The starting design is a nanobody aimed at profilin from a Thorarchaeota archaeon, and it sits with its framework and all three CDR loops against a target helix.

Target: MESAIDNAWKALYFNNSKFQAFAVSAGSKIIWQTSNWNLVNGIEEIDHSMRSGADISLDGTEYGTVIREKHRYAGTAPDGKGHLLMAQIVGDTWVIAWVEESAIPALALVDLEMAAIGLKGAV

Starting nanobody: QVQLQESGGGLVQAGGSLRLSCAASGRTSGTDAMGWFRQAPGKEREFVAAIFWIGSITNYADSVKGRFTISRDNAKNTVYLQMNSLKPEDTAVYYCAAKETDPYGINTIYWGQGTQVTVSS

Every structure and effect described here is computed, and none is measured. Numbering runs sequentially along each chain, without an antibody scheme, and residues belong to the nanobody unless marked as the target's.

Ala33, Phe37, Ala50, Phe52, Ala97, Lys99 and Ile109 surround target Phe14. In the framework, Phe47 rests on target Lys10 and Ala11, while Asp62 forms a salt bridge with that lysine. This design is the current lead until a round outperforms it.

Q: Round 1 mutates Gly35 to His in CDR1, Phe52 to Leu in CDR2 and Ala97 to Leu in CDR3. Gly35 grazes target Phe14, Ala97 packs against it, and Phe52 covers target Tyr13, Phe14 and Ser17. What happens?

A: The variant underperforms badly in silico and cannot be placed reliably on the target. Two larger side chains may crowd target Phe14, and the lost aromatic ring may also matter.

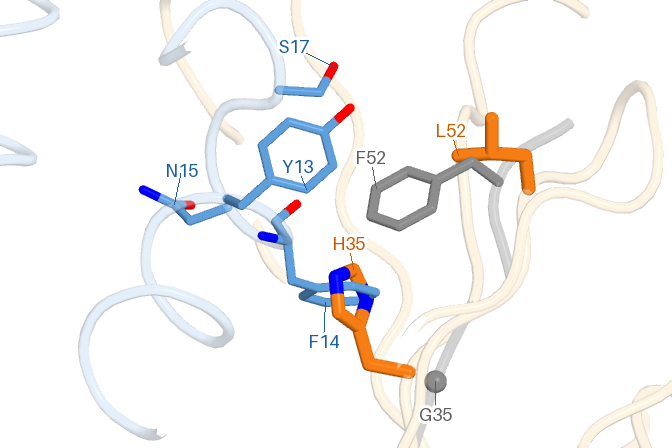
Phe52 to Leu and Gly35 to His are overlaid on the earlier pose near target Tyr13, Phe14, Asn15 and Ser17, with old side chains gray, new ones orange and target residues blue. Throughout, dashed lines are the polar contacts of just the one model drawn; the description keeps to bonds found in a majority of the models.

Q: Round 2 takes Ala33 to Ile and Gly35 to Arg in CDR1, plus Phe52 to Met. All three original residues border target Phe14, the glycine only just. How does this set fare?

A: It is expected to hurt greatly, and no dependable complex emerges. Branched isoleucine and long, charged arginine probably need more room than is available, while methionine lacks phenylalanine's flat face.

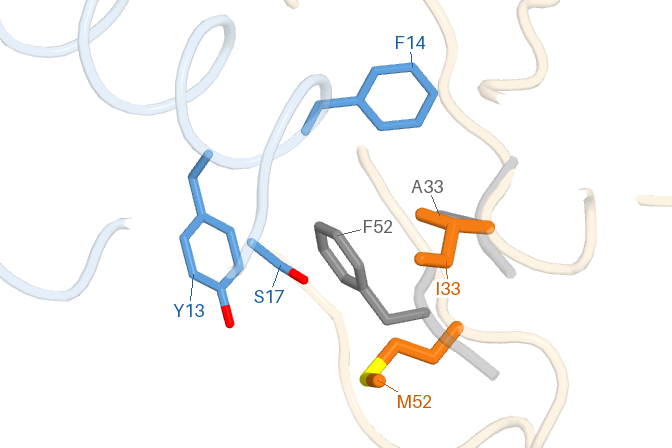
Phe52 to Met and Ala33 to Ile are laid onto the earlier pose beside target Tyr13, Phe14 and Ser17.

Q: Ala50 in CDR2 touches target Phe14, whereas Tyr104 in CDR3 has no consistent partner. What follows from Ala50 to Tyr and Tyr104 to Phe in round 3?

A: The pair underperforms by a wide margin, leaving the pose uncertain. A bulky ring in the space of a methyl group is the likelier cause, although neither mutation is tested alone.

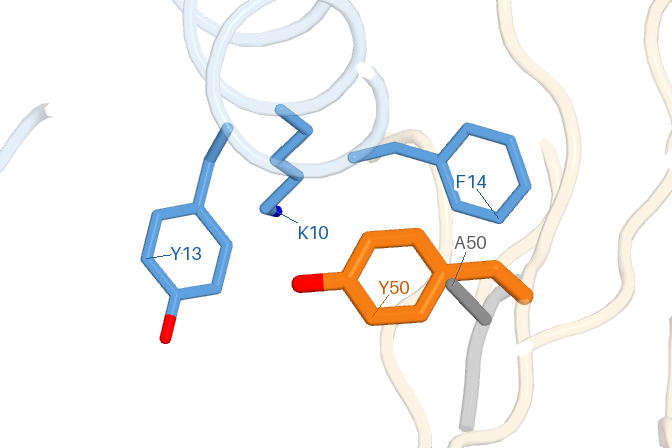
Ala50 to Tyr is shown with target Lys10, Tyr13 and Phe14.

Q: Round 4 changes Lys99 to Glu and Asn107 to Asp in CDR3. The lysine lies against target Phe14, and the asparagine hydrogen-bonds to the backbone of target Asn15. What is the effect?

A: These mutations are expected to hurt severely, and the nanobody finds no clear placement. Carboxylates cannot donate hydrogen bonds, so they may be poor partners for the target's backbone carbonyls here.

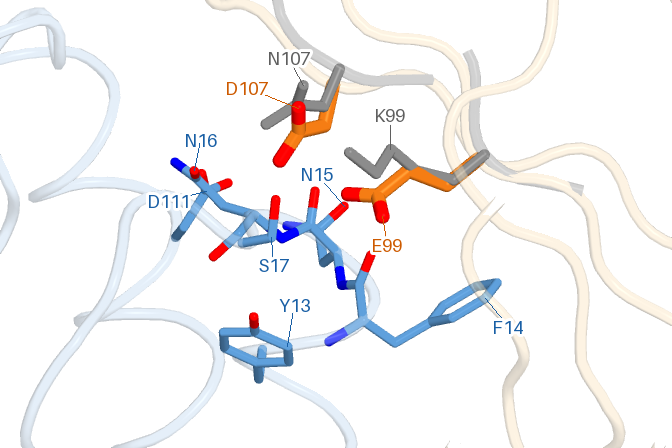
Lys99 to Glu and Asn107 to Asp are superimposed on the earlier pose with target Tyr13, Phe14, Asn15, Asn16, Ser17 and Asp111.

Q: What does Lys99 to Arg alone, beside target Phe14, do in round 5?

A: It underperforms in silico. Arginine keeps the ring contact, but Asn107 shifts its hydrogen bond from the backbone of target Asn15 to that of target Ser17, and Asp62 loses its salt bridge. The broader side chain may disturb how the nanobody sits.

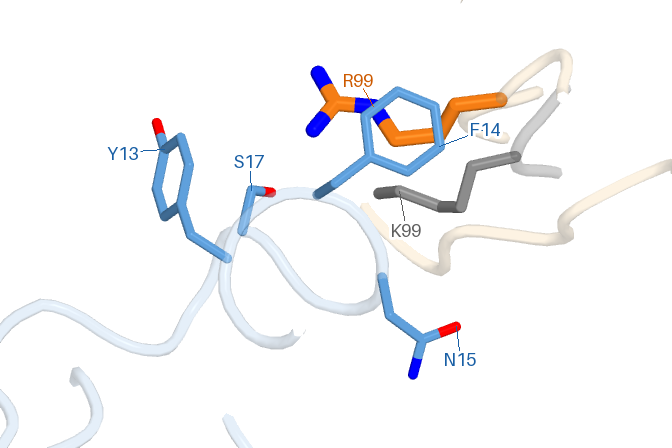
Lys99 to Arg appears among target Tyr13, Phe14, Asn15 and Ser17.

Q: Round 6 combines Ala50 to Pro, Phe52 to Leu and Asn107 to Ser. The first two positions contact target Phe14, and the third bonds to target Asn15. How does the combination do?

A: It underperforms heavily, with no trustworthy pose. Proline could distort the strand leading into CDR2, and leucine may replace the aromatic packing poorly, but their effects cannot be separated.

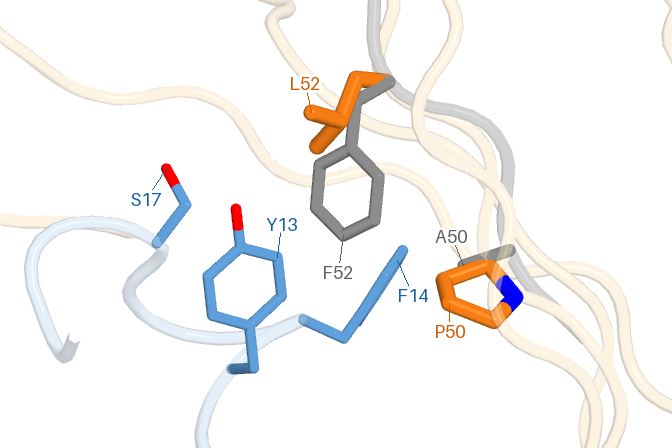
Phe52 to Leu and Ala50 to Pro are placed on the earlier pose near target Tyr13, Phe14 and Ser17.

Q: Ala33 meets target Phe14, and Ile109 in CDR3 meets target Phe14 and Asn15. What comes of Ala33 to Leu with Ile109 to Ser in round 7?

A: This is expected to hurt a great deal, and the complex becomes uncertain. Leucine may overfill one side of the pocket while serine strips nonpolar surface from another.

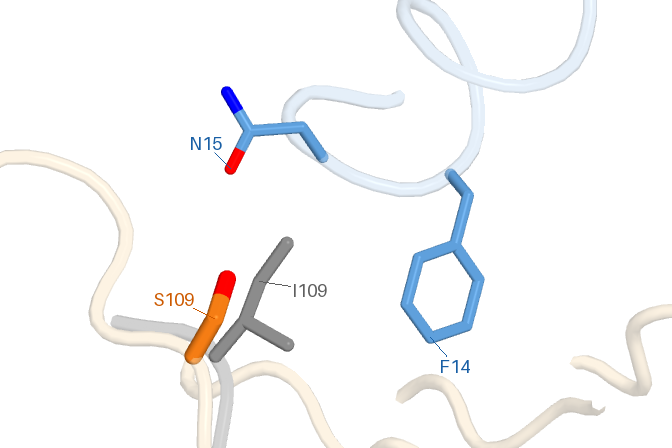
Ile109 to Ser is overlaid on the earlier pose beside target Phe14 and Asn15.

Q: Round 8 mutates Ala97 to Tyr and Ala98 to Trp at the base of CDR3. Ala97 packs against target Phe14, which Ala98 only brushes. What is the result?

A: The variant strongly underperforms the current lead and has no settled pose. Two large rings probably obstruct the pocket or disrupt the nanobody's own packing.

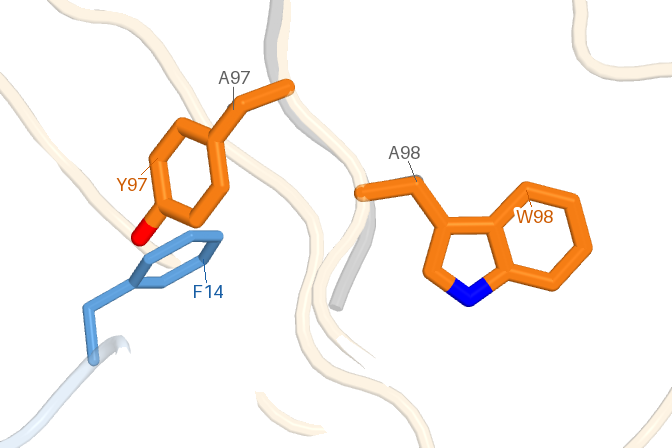
Ala97 to Tyr and Ala98 to Trp are laid onto the earlier pose next to target Phe14.

Q: Round 9 pairs Tyr104 to Asn, at a position without a steady contact, with Ile109 to Val, against target Phe14 and Asn15. How does it compare?

A: It outperforms the starting design in silico and becomes the current lead. Val109 keeps both contacts, Asn104 grazes target Ile104, and Asn107 now rests on target Asn16. Valine stays nonpolar while shedding a carbon, which may let CDR3 settle better, though either mutation could be responsible.

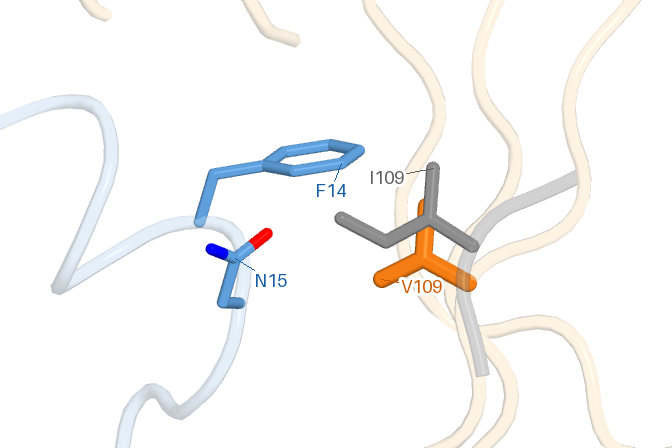
Ile109 to Val is shown against target Phe14 and Asn15.

Q: In CDR3, Gly105 lightly touches target Lys18, and Ile106 just reaches target Leu107. What about Gly105 to Leu and Ile106 to Ser in round 10?

A: Together they are expected to hurt sharply, and no reliable arrangement is found. The loop may need glycine's backbone freedom, isoleucine's nonpolar bulk, or both.

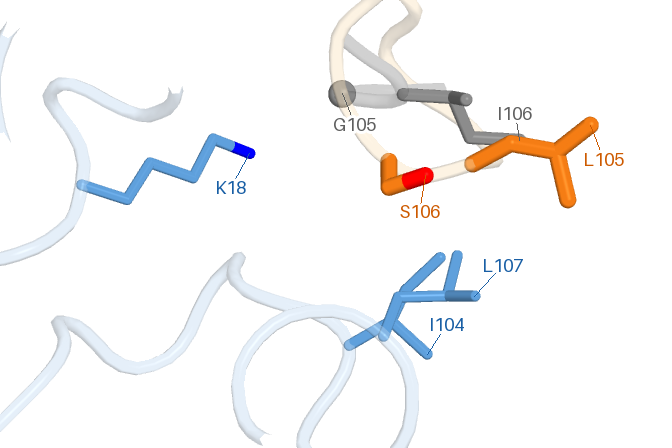
Gly105 to Leu and Ile106 to Ser are superimposed on the earlier pose with target Lys18, Ile104 and Leu107.

Q: Round 11 tries Ile106 to Trp and Asn107 to Gln. In the current lead, Ile106 skims target Leu107, while Asn107 packs against and hydrogen-bonds to target Asn16. Which way does it go?

A: The pair underperforms in silico. Trp106 presses on target Leu107, and Gln107 still touches target Asn16 but bonds to the backbone of target Ser17 instead. The added packing may not repay the cost of fitting larger residues into the loop.

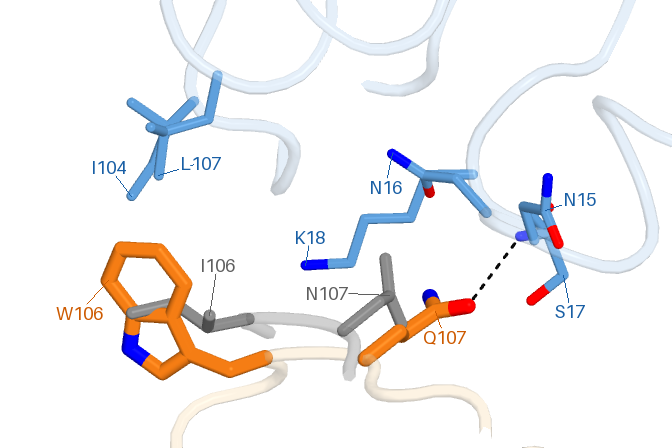
Asn107 to Gln and Ile106 to Trp appear with target Asn15, Asn16, Ser17, Lys18, Ile104 and Leu107.

Q: Phe52 now lies against target Tyr13 and Phe14. What does Phe52 to Tyr do in round 12?

A: It is expected to help, and it joins the current lead. Tyr52 keeps both ring contacts and adds a hydrogen bond to the backbone of target Phe14, while Asn59 in CDR2 gains contact with target Lys10. The benefit plausibly comes from adding a hydroxyl without giving up aromatic packing.

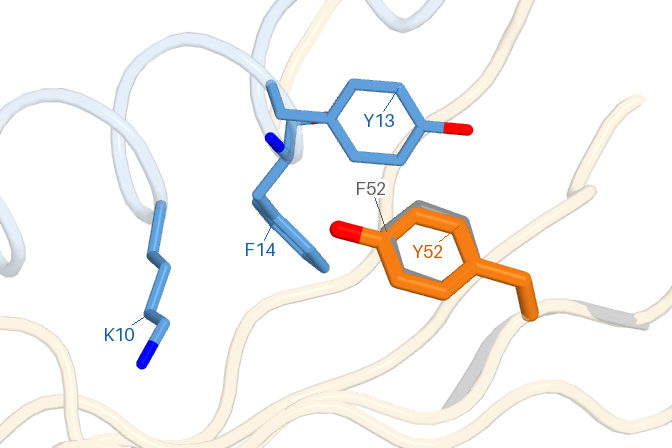
Phe52 to Tyr is drawn with target Lys10, Tyr13 and Phe14.

Q: Round 13 changes Tyr52 to Asp, at the contact with target Tyr13 and Phe14, and Ile106 to Phe, at the edge of target Leu107. What happens?

A: The variant underperforms markedly. Asp52 holds no steady contact, although Phe106 packs against target Leu107, Lys99 reaches target Asn15, and Asn107 bonds to that residue's backbone. Losing tyrosine's ring and hydrogen bond probably outweighs these gains.

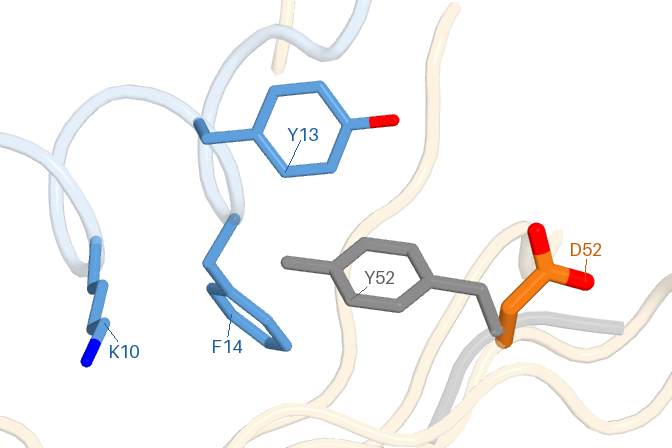
Tyr52 to Asp is shown beside target Lys10, Tyr13 and Phe14.

Q: Round 14 repeats Lys99 to Arg, now alongside Tyr52, Asn104 and Val109. The lysine still leans on target Phe14. How does arginine fare here?

A: It is expected to hurt. Arg99 keeps that packing and hydrogen-bonds to target Ser17 and the backbone of target Tyr13 and Phe14. These contacts look favorable and do not explain the outcome.

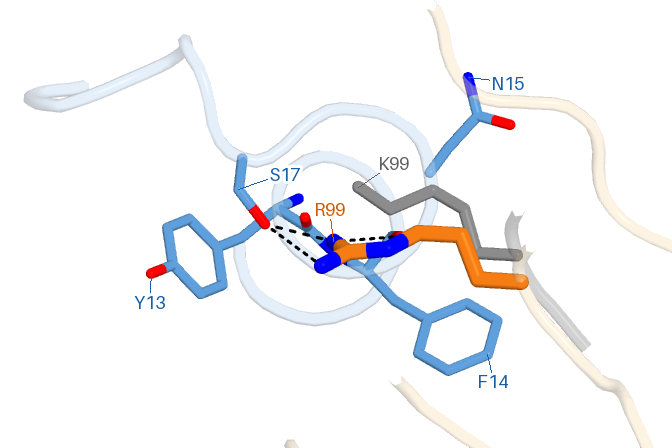
Lys99 to Arg is drawn among target Tyr13, Phe14, Asn15 and Ser17.

Q: Ala33 and Ala50 each set a methyl group against target Phe14. What follows from Ala33 to Met and Ala50 to Leu in round 15?

A: The design underperforms drastically in silico, without a convincing pose. As with earlier enlargements at these positions, the likely problem is too little room for the target's ring.

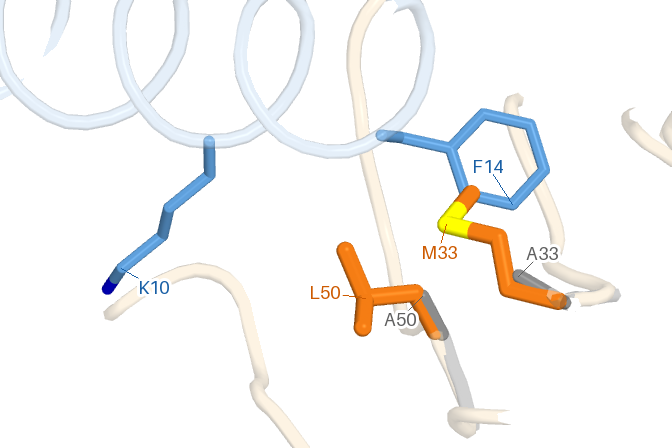
Ala33 to Met and Ala50 to Leu are overlaid on the earlier pose near target Lys10 and Phe14.

Q: Round 16 combines Ile57 to Thr, Lys99 to Arg and Asn107 to Ser. Ile57 in CDR2 has no regular partner, Lys99 contacts target Phe14, and Asn107 bonds to target Asn16. What is the effect?

A: The trio outperforms the current lead, and all three mutations carry forward. Arg99 makes the same contacts as in round 14, Thr57 has no steady contact, and Ser107 only brushes target Asn15. Gly105 gains a backbone hydrogen bond to target Lys18. Since arginine alone underperforms, one or both companions must matter. Perhaps the smaller serine gives the loop room to adjust around it.

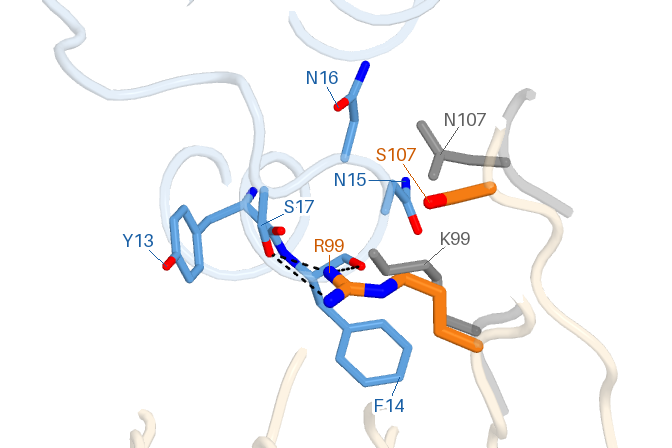
Lys99 to Arg and Asn107 to Ser appear with target Tyr13, Phe14, Asn15, Asn16 and Ser17.

Q: Arg99 now packs against target Phe14 and hydrogen-bonds to target Tyr13, Phe14 and Ser17. What does Arg99 to Gln do in round 17?

A: It is expected to hurt greatly, and the pose is no longer well defined. Shorter, neutral glutamine probably cannot reproduce arginine's reach and spread of hydrogen bonds.

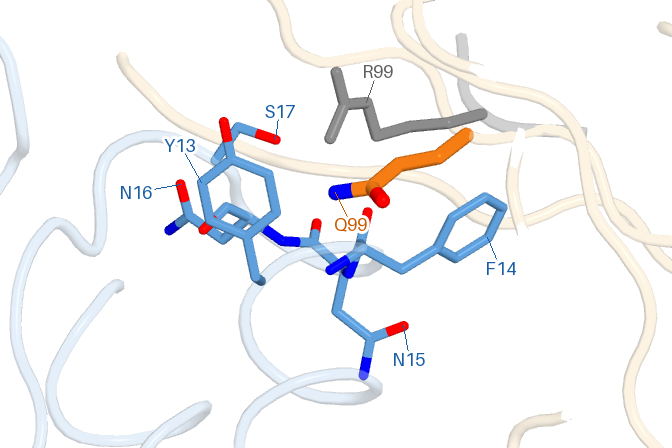
Arg99 to Gln is laid onto the earlier pose among target Tyr13, Phe14, Asn15, Asn16 and Ser17.

The best design comes from round 16 and far outperforms the start in silico, with a confidently predicted interface. It carries Phe52 to Tyr, Ile57 to Thr, Lys99 to Arg, Tyr104 to Asn, Asn107 to Ser and Ile109 to Val.

Final nanobody: QVQLQESGGGLVQAGGSLRLSCAASGRTSGTDAMGWFRQAPGKEREFVAAIYWIGSTTNYADSVKGRFTISRDNAKNTVYLQMNSLKPEDTAVYYCAARETDPNGISTVYWGQGTQVTVSS

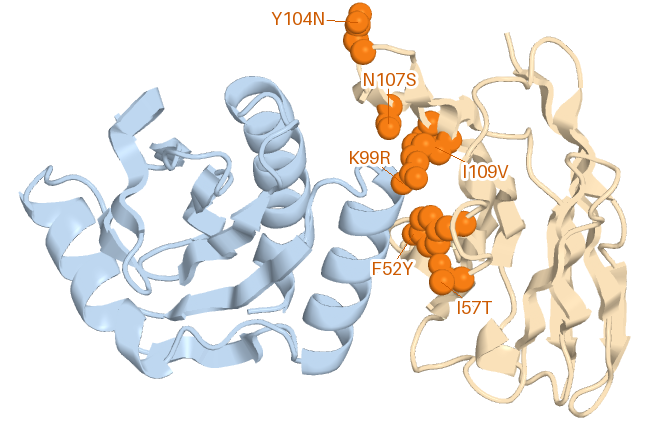
The whole final complex shows the target in pale blue and the nanobody in pale orange, with side chains that differ from the start as orange spheres.

Against this profilin, the predictions favor a nonpolar pocket with room for target Phe14. That means alanine at 33, 50 and 97, glycine at 35, and a compact hydrophobic residue such as valine at 109. Position 52 does best with tyrosine, which supplies both a ring and a hydrogen bond. Phe37, Phe47, Tyr60 and Asp62 provide framework contacts along the helix, though no round tests them.

Where the target helix gives way to a loop, the predictions favor arginine at 99 when accompanied by Ser107 and Thr57, with Gly105 kept beside target Lys18. They disfavor designs with bulkier pocket residues, no ring at 52, or acidic side chains at 52, 99 and 107, although that evidence comes from combined mutations. Extra contacts alone do not ensure better predicted binding, so each side chain is best judged together with its neighbors.